The target was the copper-binding lipoprotein NosL from Stutzerimonas stutzeri.

Target sequence: CGEKEEVQQSLEPVAFHDSDECHVCGMIITDFPGPKGQAVEKRGVKKFCSTAEMLGWWLQPENRLLDAKLYVHDMGRSVWEKPDDGHLIDATSAYYVVGTSLKGAMGASLASFAEEQDAKALAGMHGGRVLRFEEIDQALLQEAASMQHGGMHDHAPNGAHNAHAGH

Starting minibinder sequence: GPEEELERVVREILDYVKEKYGLDPELEYYAFPYTPERGPRAYVRIRVRNLIIYANIRLRDDTGRIYIRFYFFRLRR

Here is the predicted structure of the unmutated complex.
Amino acid sequence: CGEKEEVQQSLEPVAFHDSDECHVCGMIITDFPGPKGQAVEKRGVKKFCSTAEMLGWWLQPENRLLDAKLYVHDMGRSVWEKPDDGHLIDATSAYYVVGTSLKGAMGASLASFAEEQDAKALAGMHGGRVLRFEEIDQALLQEAASMQHGGMHDHAPNGAHNAHAGH
Amino acid sequence: GPEEELERVVREILDYVKEKYGLDPELEYYAFPYTPERGPRAYVRIRVRNLIIYANIRLRDDTGRIYIRFYFFRLRR
């Protein structure tokens, strides 16, 4: 039928499952808030718990030659605590906000948007500056990561503070 | 308990990295999320010079074995 999810020609994005692990850090992706990333190739999909980790991965020289389509959540059509997989957009065309007070997986977060106006609105409310895909480099990603965490996380020994928490 | 064992493993990793590279590594992120479904585990991000090391550490209670997965980034050439 015409509904088979054939990625032969377009390399369409897929949903995140609650057992999916980040290709980079191994975190359970859906346990953390903020936009996620995926790299879709003909042979499979690599999934990432944050846009920052996906972009850091993509910027490694060995990965920039891959024939992959990169997707990120559009946070203009999602809530921070649980991004909507129905709104995964081309990462290379997205607008990003860096330096916001909102936190994602591994602390650092680059909020991603299909529309510039949504990116500017978030920056106005939560801080940061709007960037395009081409403006993001490893130095910027490392600087953002360092500002989020300068030391070890405190957490309860009983394990009650796993991944996610609502506000 | 499992948190103390995972912290001991993290310290051993940091010591190994220090010996291998001759510099004090920085532990930039450490999380110990724990649920009954997933069991005890730790996630760490370590920086030494221009190298970032991600480690995913899982403690197997029924065997006492420790499983560690590493992933490496370079910040520049």
């Amino acid at each position: 039928c015409g509904e088979k999810e054939e990625v032969q020609q377009s390399l369409e994005p897929v949903a995140f499952h609650d057992s999916d692990e980040c290709h980079v850090c191994g975190m359970i992706i859906t346990d953390f808030p903020g936009p996620k990333g995926q790299a879709v190739e003909k042979r499979g999909v690599k999934k990432f718990c944050s846009t920052a980790e996906m972009l850091g991965w993509w910027l490694q020289p060995e990965n920039r030659l891959l024939d992959a389509k990169l997707y990120v959540h559009d946070m203009g059509r999602s809530v921070w605590e649980k991004p909507d997989d129905g709104h995964l957009i081309d990462a290379t065309s997205a607008y990003y906000v860096v330096g916001t007070s909102l936190k994602g997986a591994m602390g650092a977060s680059l909020a991603s948007f299909a529309e510039e106006q949504d990116a500017k609105a978030l920056a106005g409310m939560h801080g940061g500056r709007v960037l395009r895909f081409e403006e993001i480099d490893q130095a910027l990603l490392q600087e953002a990561a360092s500002m989020q965490h300068g030391g070890m996380h405190d957490h309860a020994p009983n394990g009650a503070h796993n991944a996610h928490a609502g506000h | 308990g499992p948190e103390e064992e995972l912290e001991r493993v993290v310290r051993e990793i940091l010591d190994y990295v220090k010996e291998k590279y001759g510099l004090d590594p920085e532990l930039e992120y450490y999380a110990f999320p724990y649920t009954p479904e997933r069991g005890p585990r730790a996630y760490v991000r370590i920086r030494v010079r221009n190298l970032i090391i991600y480690a995913n550490i899982r403690l197997r209670d029924d065997t006492g074995r420790i499983y560690i997965r590493f992933y490496f980034f370079r910040l520049r050439r």

All structures and binding effects described here were predicted by computation rather than measured.

The first mutant combined Arg69Leu and Arg74Leu in the binder's fourth strand. Arg69 had hydrogen-bonded to the target backbone at His23 and Val24, and the backbone of Arg74 to target Gln60. The substitutions reduced predicted affinity, so the starting design remained the parent sequence. Leu74 kept the backbone bond, but Leu69 made no lasting contact. The likely cost lay at position 69, since a leucine side chain cannot donate hydrogen bonds.

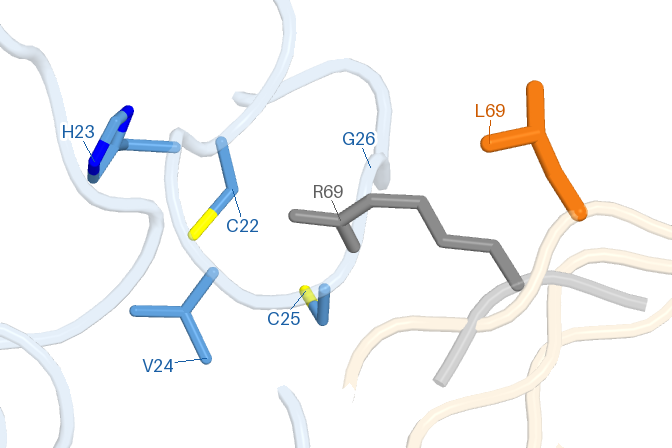
Arg69Leu is shown with the old side chain in gray, the new one in orange and target residues Cys22 to Gly26 in blue. Only one of the repeated predictions is pictured each time, with dashes for its possible hydrogen bonds; the text counts only contacts that most of the models share.

Tyr29Trp and Tyr30Phe changed the first strand, where Tyr29 had rested against target Met27, Met106 and His149, and Tyr30 against His155. In silico, affinity improved over the parent sequence, and both mutations were carried forward. In a shifted pose, Trp29 met target Met27, Phe32 and Met106, and Phe30 met His161. Binder Ala31 and Tyr43 also reached target Phe32. The larger indole ring plausibly covered this hydrophobic patch better.

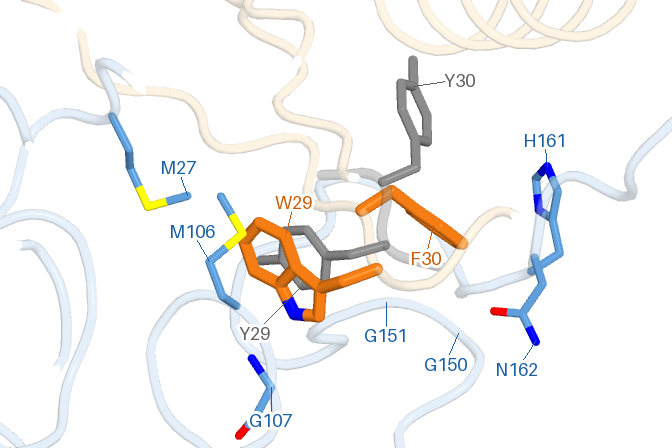
Tyr29Trp and Tyr30Phe are shown with target Met27, Met106 and His161.

Arg47Thr was paired with Phe73Gln. Arg47 had hydrogen-bonded to target Gln142, while Phe73 had nestled among target Val24, Gly56, Trp57 and Gln60. In terms of predicted binding, the pair was neither a gain nor a loss, and it was not kept. The binder docked differently, with Thr47 still bonding to Gln142 and Gln73 touching Gln60 and bonding to target Gln138. Polar contact may have offset the lost aromatic packing.

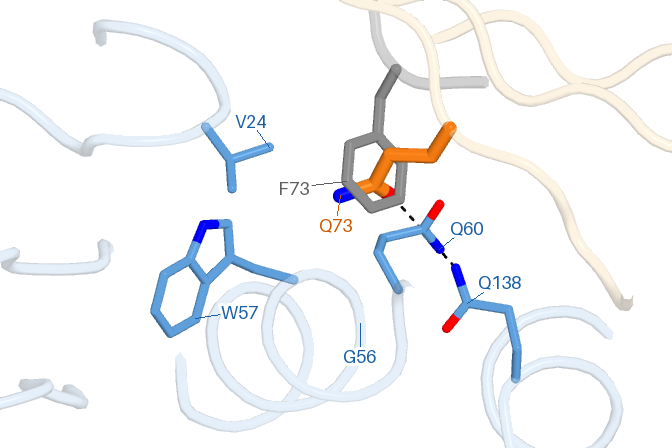
Phe73Gln is shown with target Val24, Trp57, Gln60 and Gln138.

Phe73Tyr altered the same ring, while Arg76Leu replaced a loop residue that had touched target Pro61 and formed a salt bridge with Glu62. Once these were introduced, predicted binding became far weaker, and both were dropped. Tyr73 hydrogen-bonded to target Gln60 and the backbone of Gly56 and Trp57, while Leu76 lay against Gln60, Pro61 and Gln138. Accommodating the hydroxyl may have displaced the strand, as binder Arg74 and Leu75 both lost contacts.

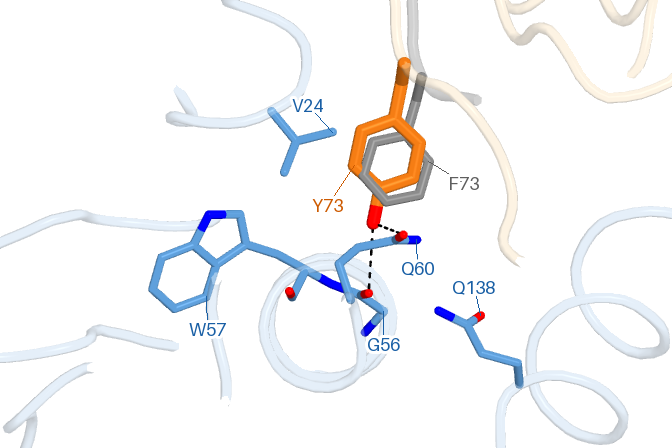
Phe73Tyr is shown with target Val24, Gly56, Trp57 and Gln60.

Next came Glu26Tyr and Arg38Asn. Glu26 had made no stable contact, whereas Arg38 had leaned on target Ile28 and paired with Asp31. The takeaway was that predicted binding deteriorated, so the parent sequence stood. Tyr26 reached target Ala165, and Asn38 hydrogen-bonded to Asp31. The short, neutral amide probably could not replace arginine's reach and charge.

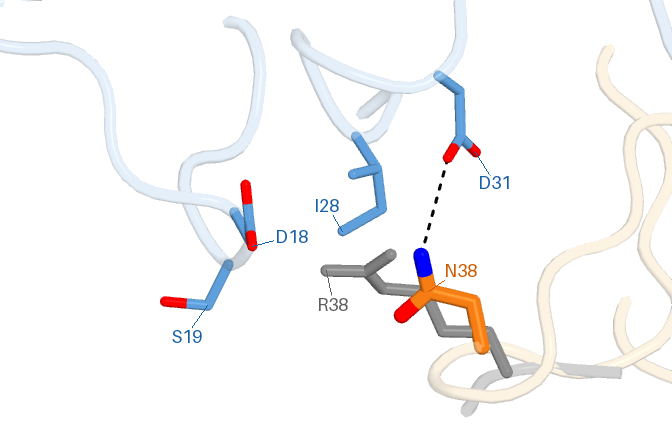
Arg38Asn is shown with target Asp18, Ile28 and Asp31.

Phe30Ser and Tyr43Val removed two aromatic rings. Phe30 had touched target His161, and Tyr43 had contacted Met27 and Phe32 while bonding to the Ile28 backbone. Against the target, this mutant was predicted to perform on par with the parent sequence, which was retained. Ser30 bonded to target His153, and Val43 met Cys25, Met27 and Met106, while binder Trp29 left its patch. The shifted pose apparently traded one set of hydrophobic contacts for another.

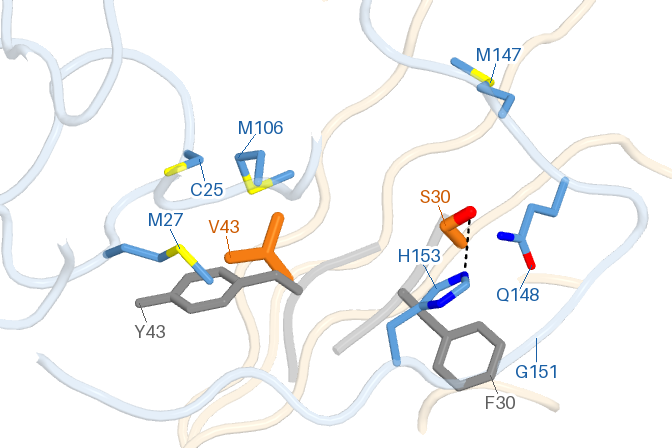
Phe30Ser and Tyr43Val are shown with target Cys25, Met27, Met106 and His153, with the old binder overlaid on the new pose.

Pro33Val and Arg76Tyr followed. Pro33 had sat against target Phe32, and Arg76 had engaged Pro61 and Glu62. The substitutions enhanced predicted affinity and entered the parent sequence. Val33 touched target Asp31 and Phe32, and binder Tyr43 gained a hydrogen bond to Asp31. Tyr76 gave up the salt bridge but lay along target Gln60, Pro61 and Glu62. Broader packing at either site could have supplied the gain.

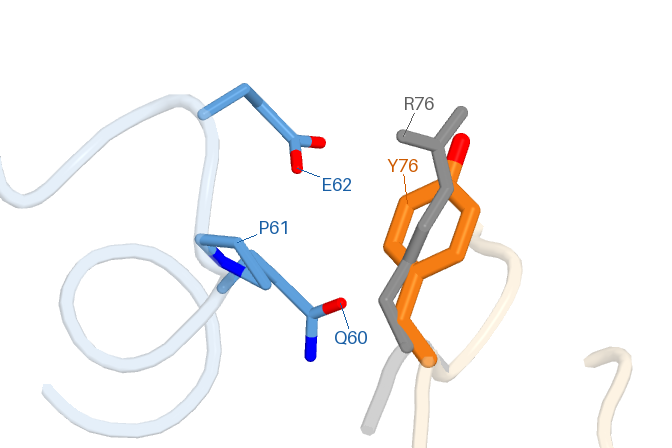
Arg76Tyr is shown with target Gln60, Pro61 and Glu62.

Pro36Asn changed a loop residue with no regular partner, and Asn56Ser a third-strand residue that had hydrogen-bonded to the target backbone at Cys25 and Gly26. In silico, affinity declined sharply relative to the parent sequence, and the mutant was discarded. Asn36 bonded to target Asp31, while Ser56 kept the Cys25 bond but only rested against Gly26. Binder Trp29 also lost its packing. Serine may have been too short to bridge the backbone, or removing proline may have loosened the loop.

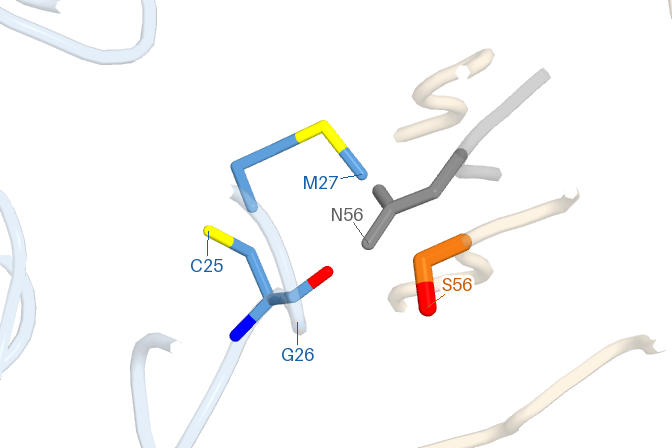
Asn56Ser is shown with target Cys25, Gly26 and Met27.

Glu28Gln came with Ile57Leu. Glu28 had only grazed target Ala145 and Gln148, and Ile57 had made no persistent contact. In terms of predicted binding, the pair was a slight improvement, and it was carried forward. Gln28 settled against Ala145, while Leu57 stayed out of the interface. A neutral amide may have been easier than a charge to place beside alanine, although an internal effect of Leu57 remained possible.

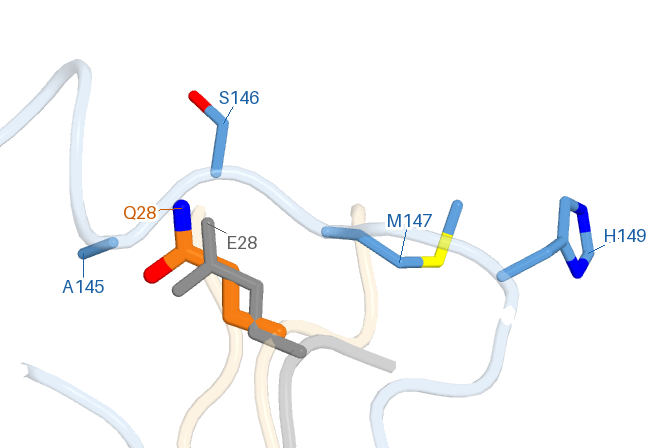
Glu28Gln is shown with target Ala145, Ser146 and Met147.

Trp29Ile and Leu75Ala changed two hydrophobic residues. Trp29 had covered target Met27, Phe32, Ala105 and Met106, and Leu75 had touched Gln138 and Gln142. With these mutations in place, the design became a far weaker binder in the model and was set aside. Ile29 reached only target Met106 and His149, and Ala75 scarcely met Gln142. Losing nonpolar surface at both sites probably explained the drop.

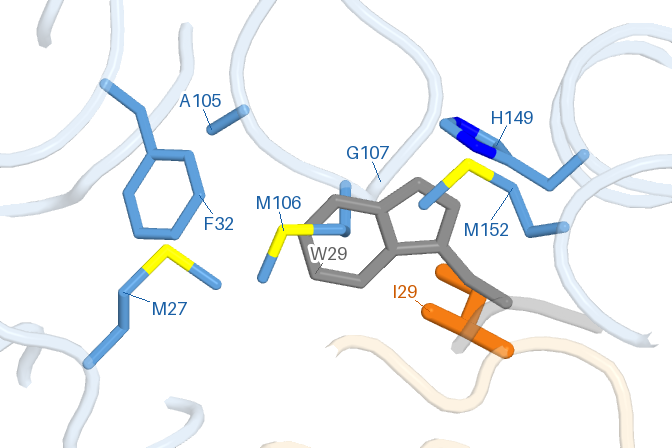
Trp29Ile is shown with target Met27, Phe32, Met106 and His149.

Gln28Asp and Trp29Tyr replaced the neighbors that had contacted target Ala145 and the patch around Met27, respectively. The computed result was that binding deteriorated, leaving the parent sequence unchanged. The Asp28 backbone bonded to target His149, and Tyr29 lay on Met106 and Gly107. Binder Arg45 lost its salt bridge to target Glu53. Both the smaller ring and the restored negative charge may have contributed.

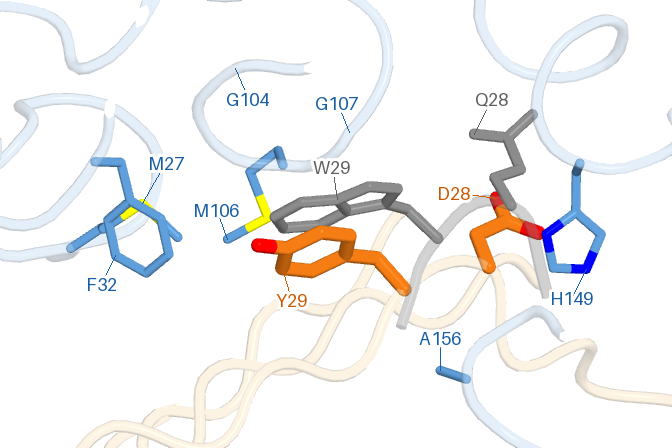
Gln28Asp and Trp29Tyr are shown with target Met27, Met106, Gly107 and His149.

Arg38Phe was combined with Phe73Gln. Arg38 had touched target Ile28 and bonded to the Asp18 backbone, and Phe73 had occupied its site by target Val24 and Trp57. This mutant was predicted to perform worse against the target than the parent sequence and was not adopted. Phe38 kept only Ile28, and Gln73 merely brushed its surroundings. This time glutamine found no bond to target Gln138, so the lost packing seemingly went uncompensated.

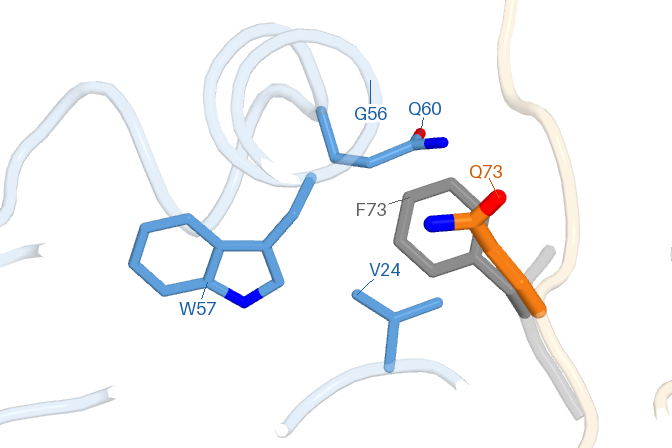
Phe73Gln is shown with target Val24, Gly56, Trp57 and Gln60.

Trp29Asn and Tyr76Arg exchanged the rings that had lain on the target's Met27 patch and on its Pro61 and Glu62. The substitutions were roughly neutral for predicted affinity and were not kept. Asn29 touched target Met106 and hydrogen-bonded to Asn162 and the Gly107 backbone, while Arg76 restored the Glu62 salt bridge. These polar interactions may have made up for the missing rings.

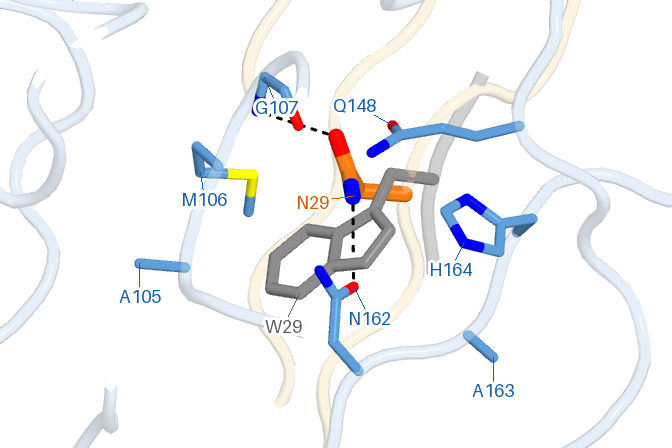
Trp29Asn is shown with target Met106, Gly107 and Asn162.

Asp15Glu accompanied Trp29Tyr. Asp15, in the binder's helix, had no steady partner, while Trp29 had spanned target Met27, Phe32, Ala105 and Met106. In silico, affinity declined slightly, and the parent sequence stayed. Glu15 remained unengaged, and Tyr29 touched target Met27, Met106, Gly107 and Ala165 but missed Phe32. Given the conservative helix mutation, this suggested a modest advantage for tryptophan's larger ring.

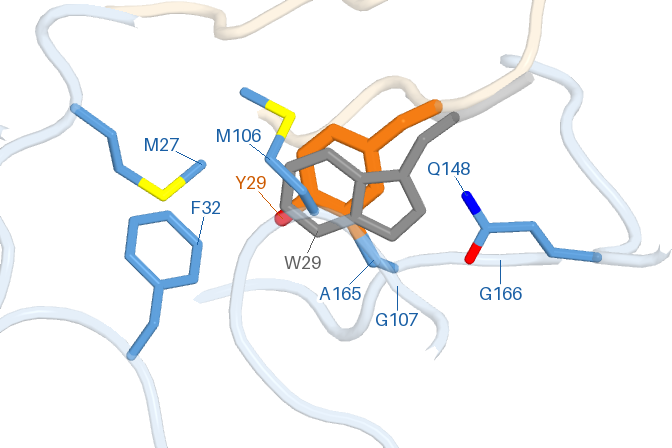
Trp29Tyr is shown with target Met27, Phe32, Met106 and Ala165.

Gln28Asn was paired with Arg45Ser. Gln28 had touched target Ala145, while Arg45 had formed a salt bridge with Glu53, lain against Met106 and bonded to Gln142. For predicted binding, this was a step backward from the parent sequence, and it was dropped. Asn28 kept Ala145 and added target Ser146, but Ser45 hardly reached Met106. Losing arginine's length and charge was the likelier cause.

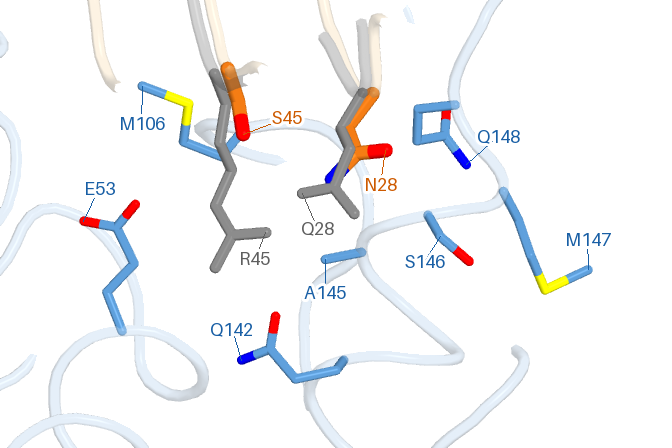
Gln28Asn and Arg45Ser are shown with target Glu53, Met106, Gln142 and Ala145.

Arg41Phe and Tyr43Asn changed the second strand. Arg41 had formed a salt bridge with target Asp31, and Tyr43 had contacted Met27 and Phe32 while bonding to Asp31 and the Ile28 backbone. Once both were introduced, the design was expected to bind far more weakly and was rejected. No reliable pose emerged, so new contacts could not explain the result. Removing both partners of Asp31 together was one possible cause.

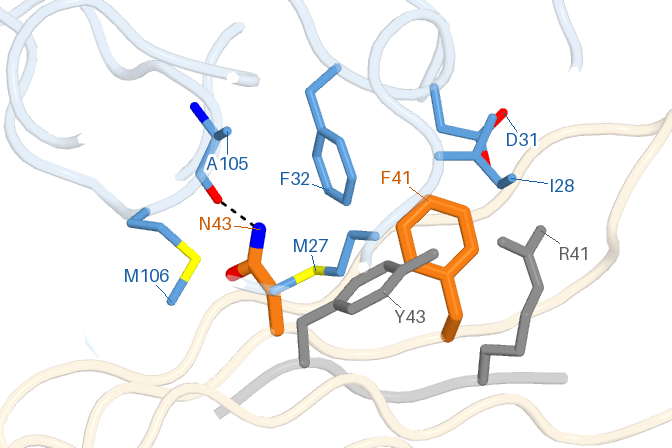
Arg41Phe and Tyr43Asn are shown with target Met27, Ile28, Asp31 and Phe32.

Arg47Asn came with Asn56Tyr. Arg47 had only skimmed target Gln142, while Asn56 had held the backbone of Cys25 and Gly26. The takeaway was a large deterioration in predicted binding, and neither mutation was kept. Asn47 bonded to Gln142, but Tyr56 found no stable contact. As with serine earlier, the replacement probably lacked the geometry to bridge that backbone.

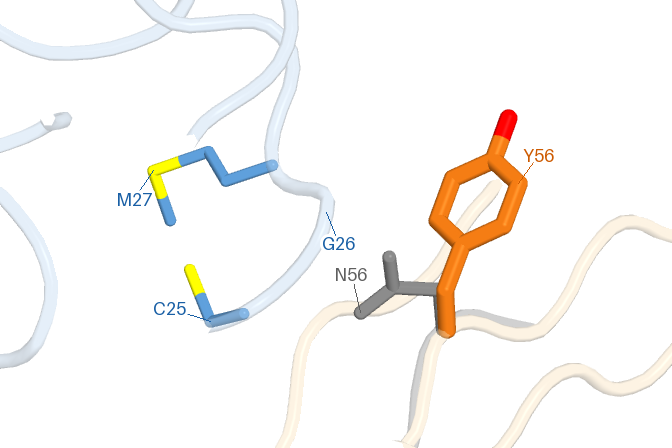
Asn56Tyr is shown with target Cys25, Gly26 and Met27.

Arg11Ser and Arg38Asp replaced a helix residue without lasting contacts and the arginine that had engaged target Asp18 and Ile28. Against the target, the modelled mutant performed slightly worse than the parent sequence, which was retained. Ser11 stayed unengaged, while Asp38 lost the Asp18 bond and barely reached Ile28. A short, acidic side chain probably suited this acidic neighborhood less well.

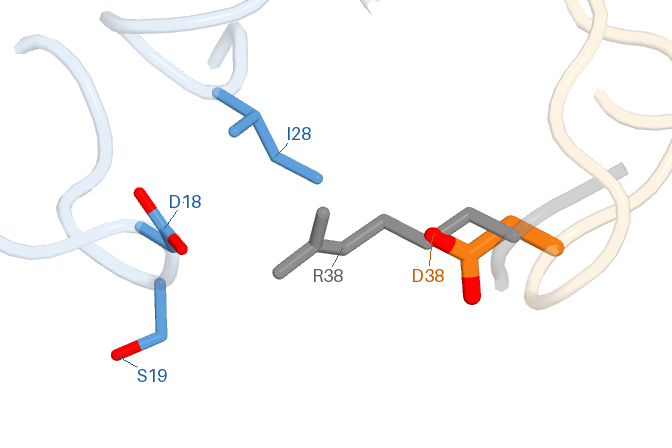
Arg38Asp is shown with target Asp18, Ser19 and Ile28.

The best design overall carried Glu28Gln, Tyr29Trp, Tyr30Phe, Pro33Val, Ile57Leu and Arg76Tyr, and it was predicted to bind far better than the starting design, with a confidently modelled interface.

Final sequence: GPEEELERVVREILDYVKEKYGLDPELQWFAFVYTPERGPRAYVRIRVRNLIIYANLRLRDDTGRIYIRFYFFRLYR

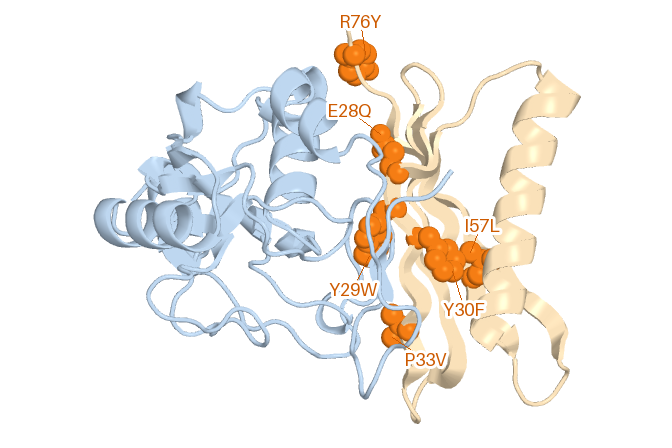
The final complex is shown with the target in pale blue, the binder in pale orange and the mutated side chains as orange spheres.

The predictions favored a binder whose strands covered target Met27, Phe32 and Met106 with large nonpolar surfaces, chiefly Trp29 and Tyr43, supported by Ala31 and Val33. Binder Tyr54, Tyr71 and Phe73 extended the aromatic cover along target Val24 to Gly26, while Leu75 met target Gln138 and Gln142, and Tyr76 met Pro61 and Glu62. Among polar residues, the predictions favored asparagine at binder position 56 to bridge the target backbone and, tentatively, glutamine at 28. Long, positive arginines at 38, 41, 45 and 69 engaged the target's Asp18 backbone, Asp31, Glu53 and Glu21, respectively.

Because mutations came in pairs, these individual preferences remained inferences, and some mutants lacking rings at 29, 43 or 73 broke even while forming other contacts. The changes to avoid, according to the predictions, were replacing those arginines or Asn56, putting isoleucine or tyrosine at 29, adding a hydroxyl to Phe73 and trimming Leu75.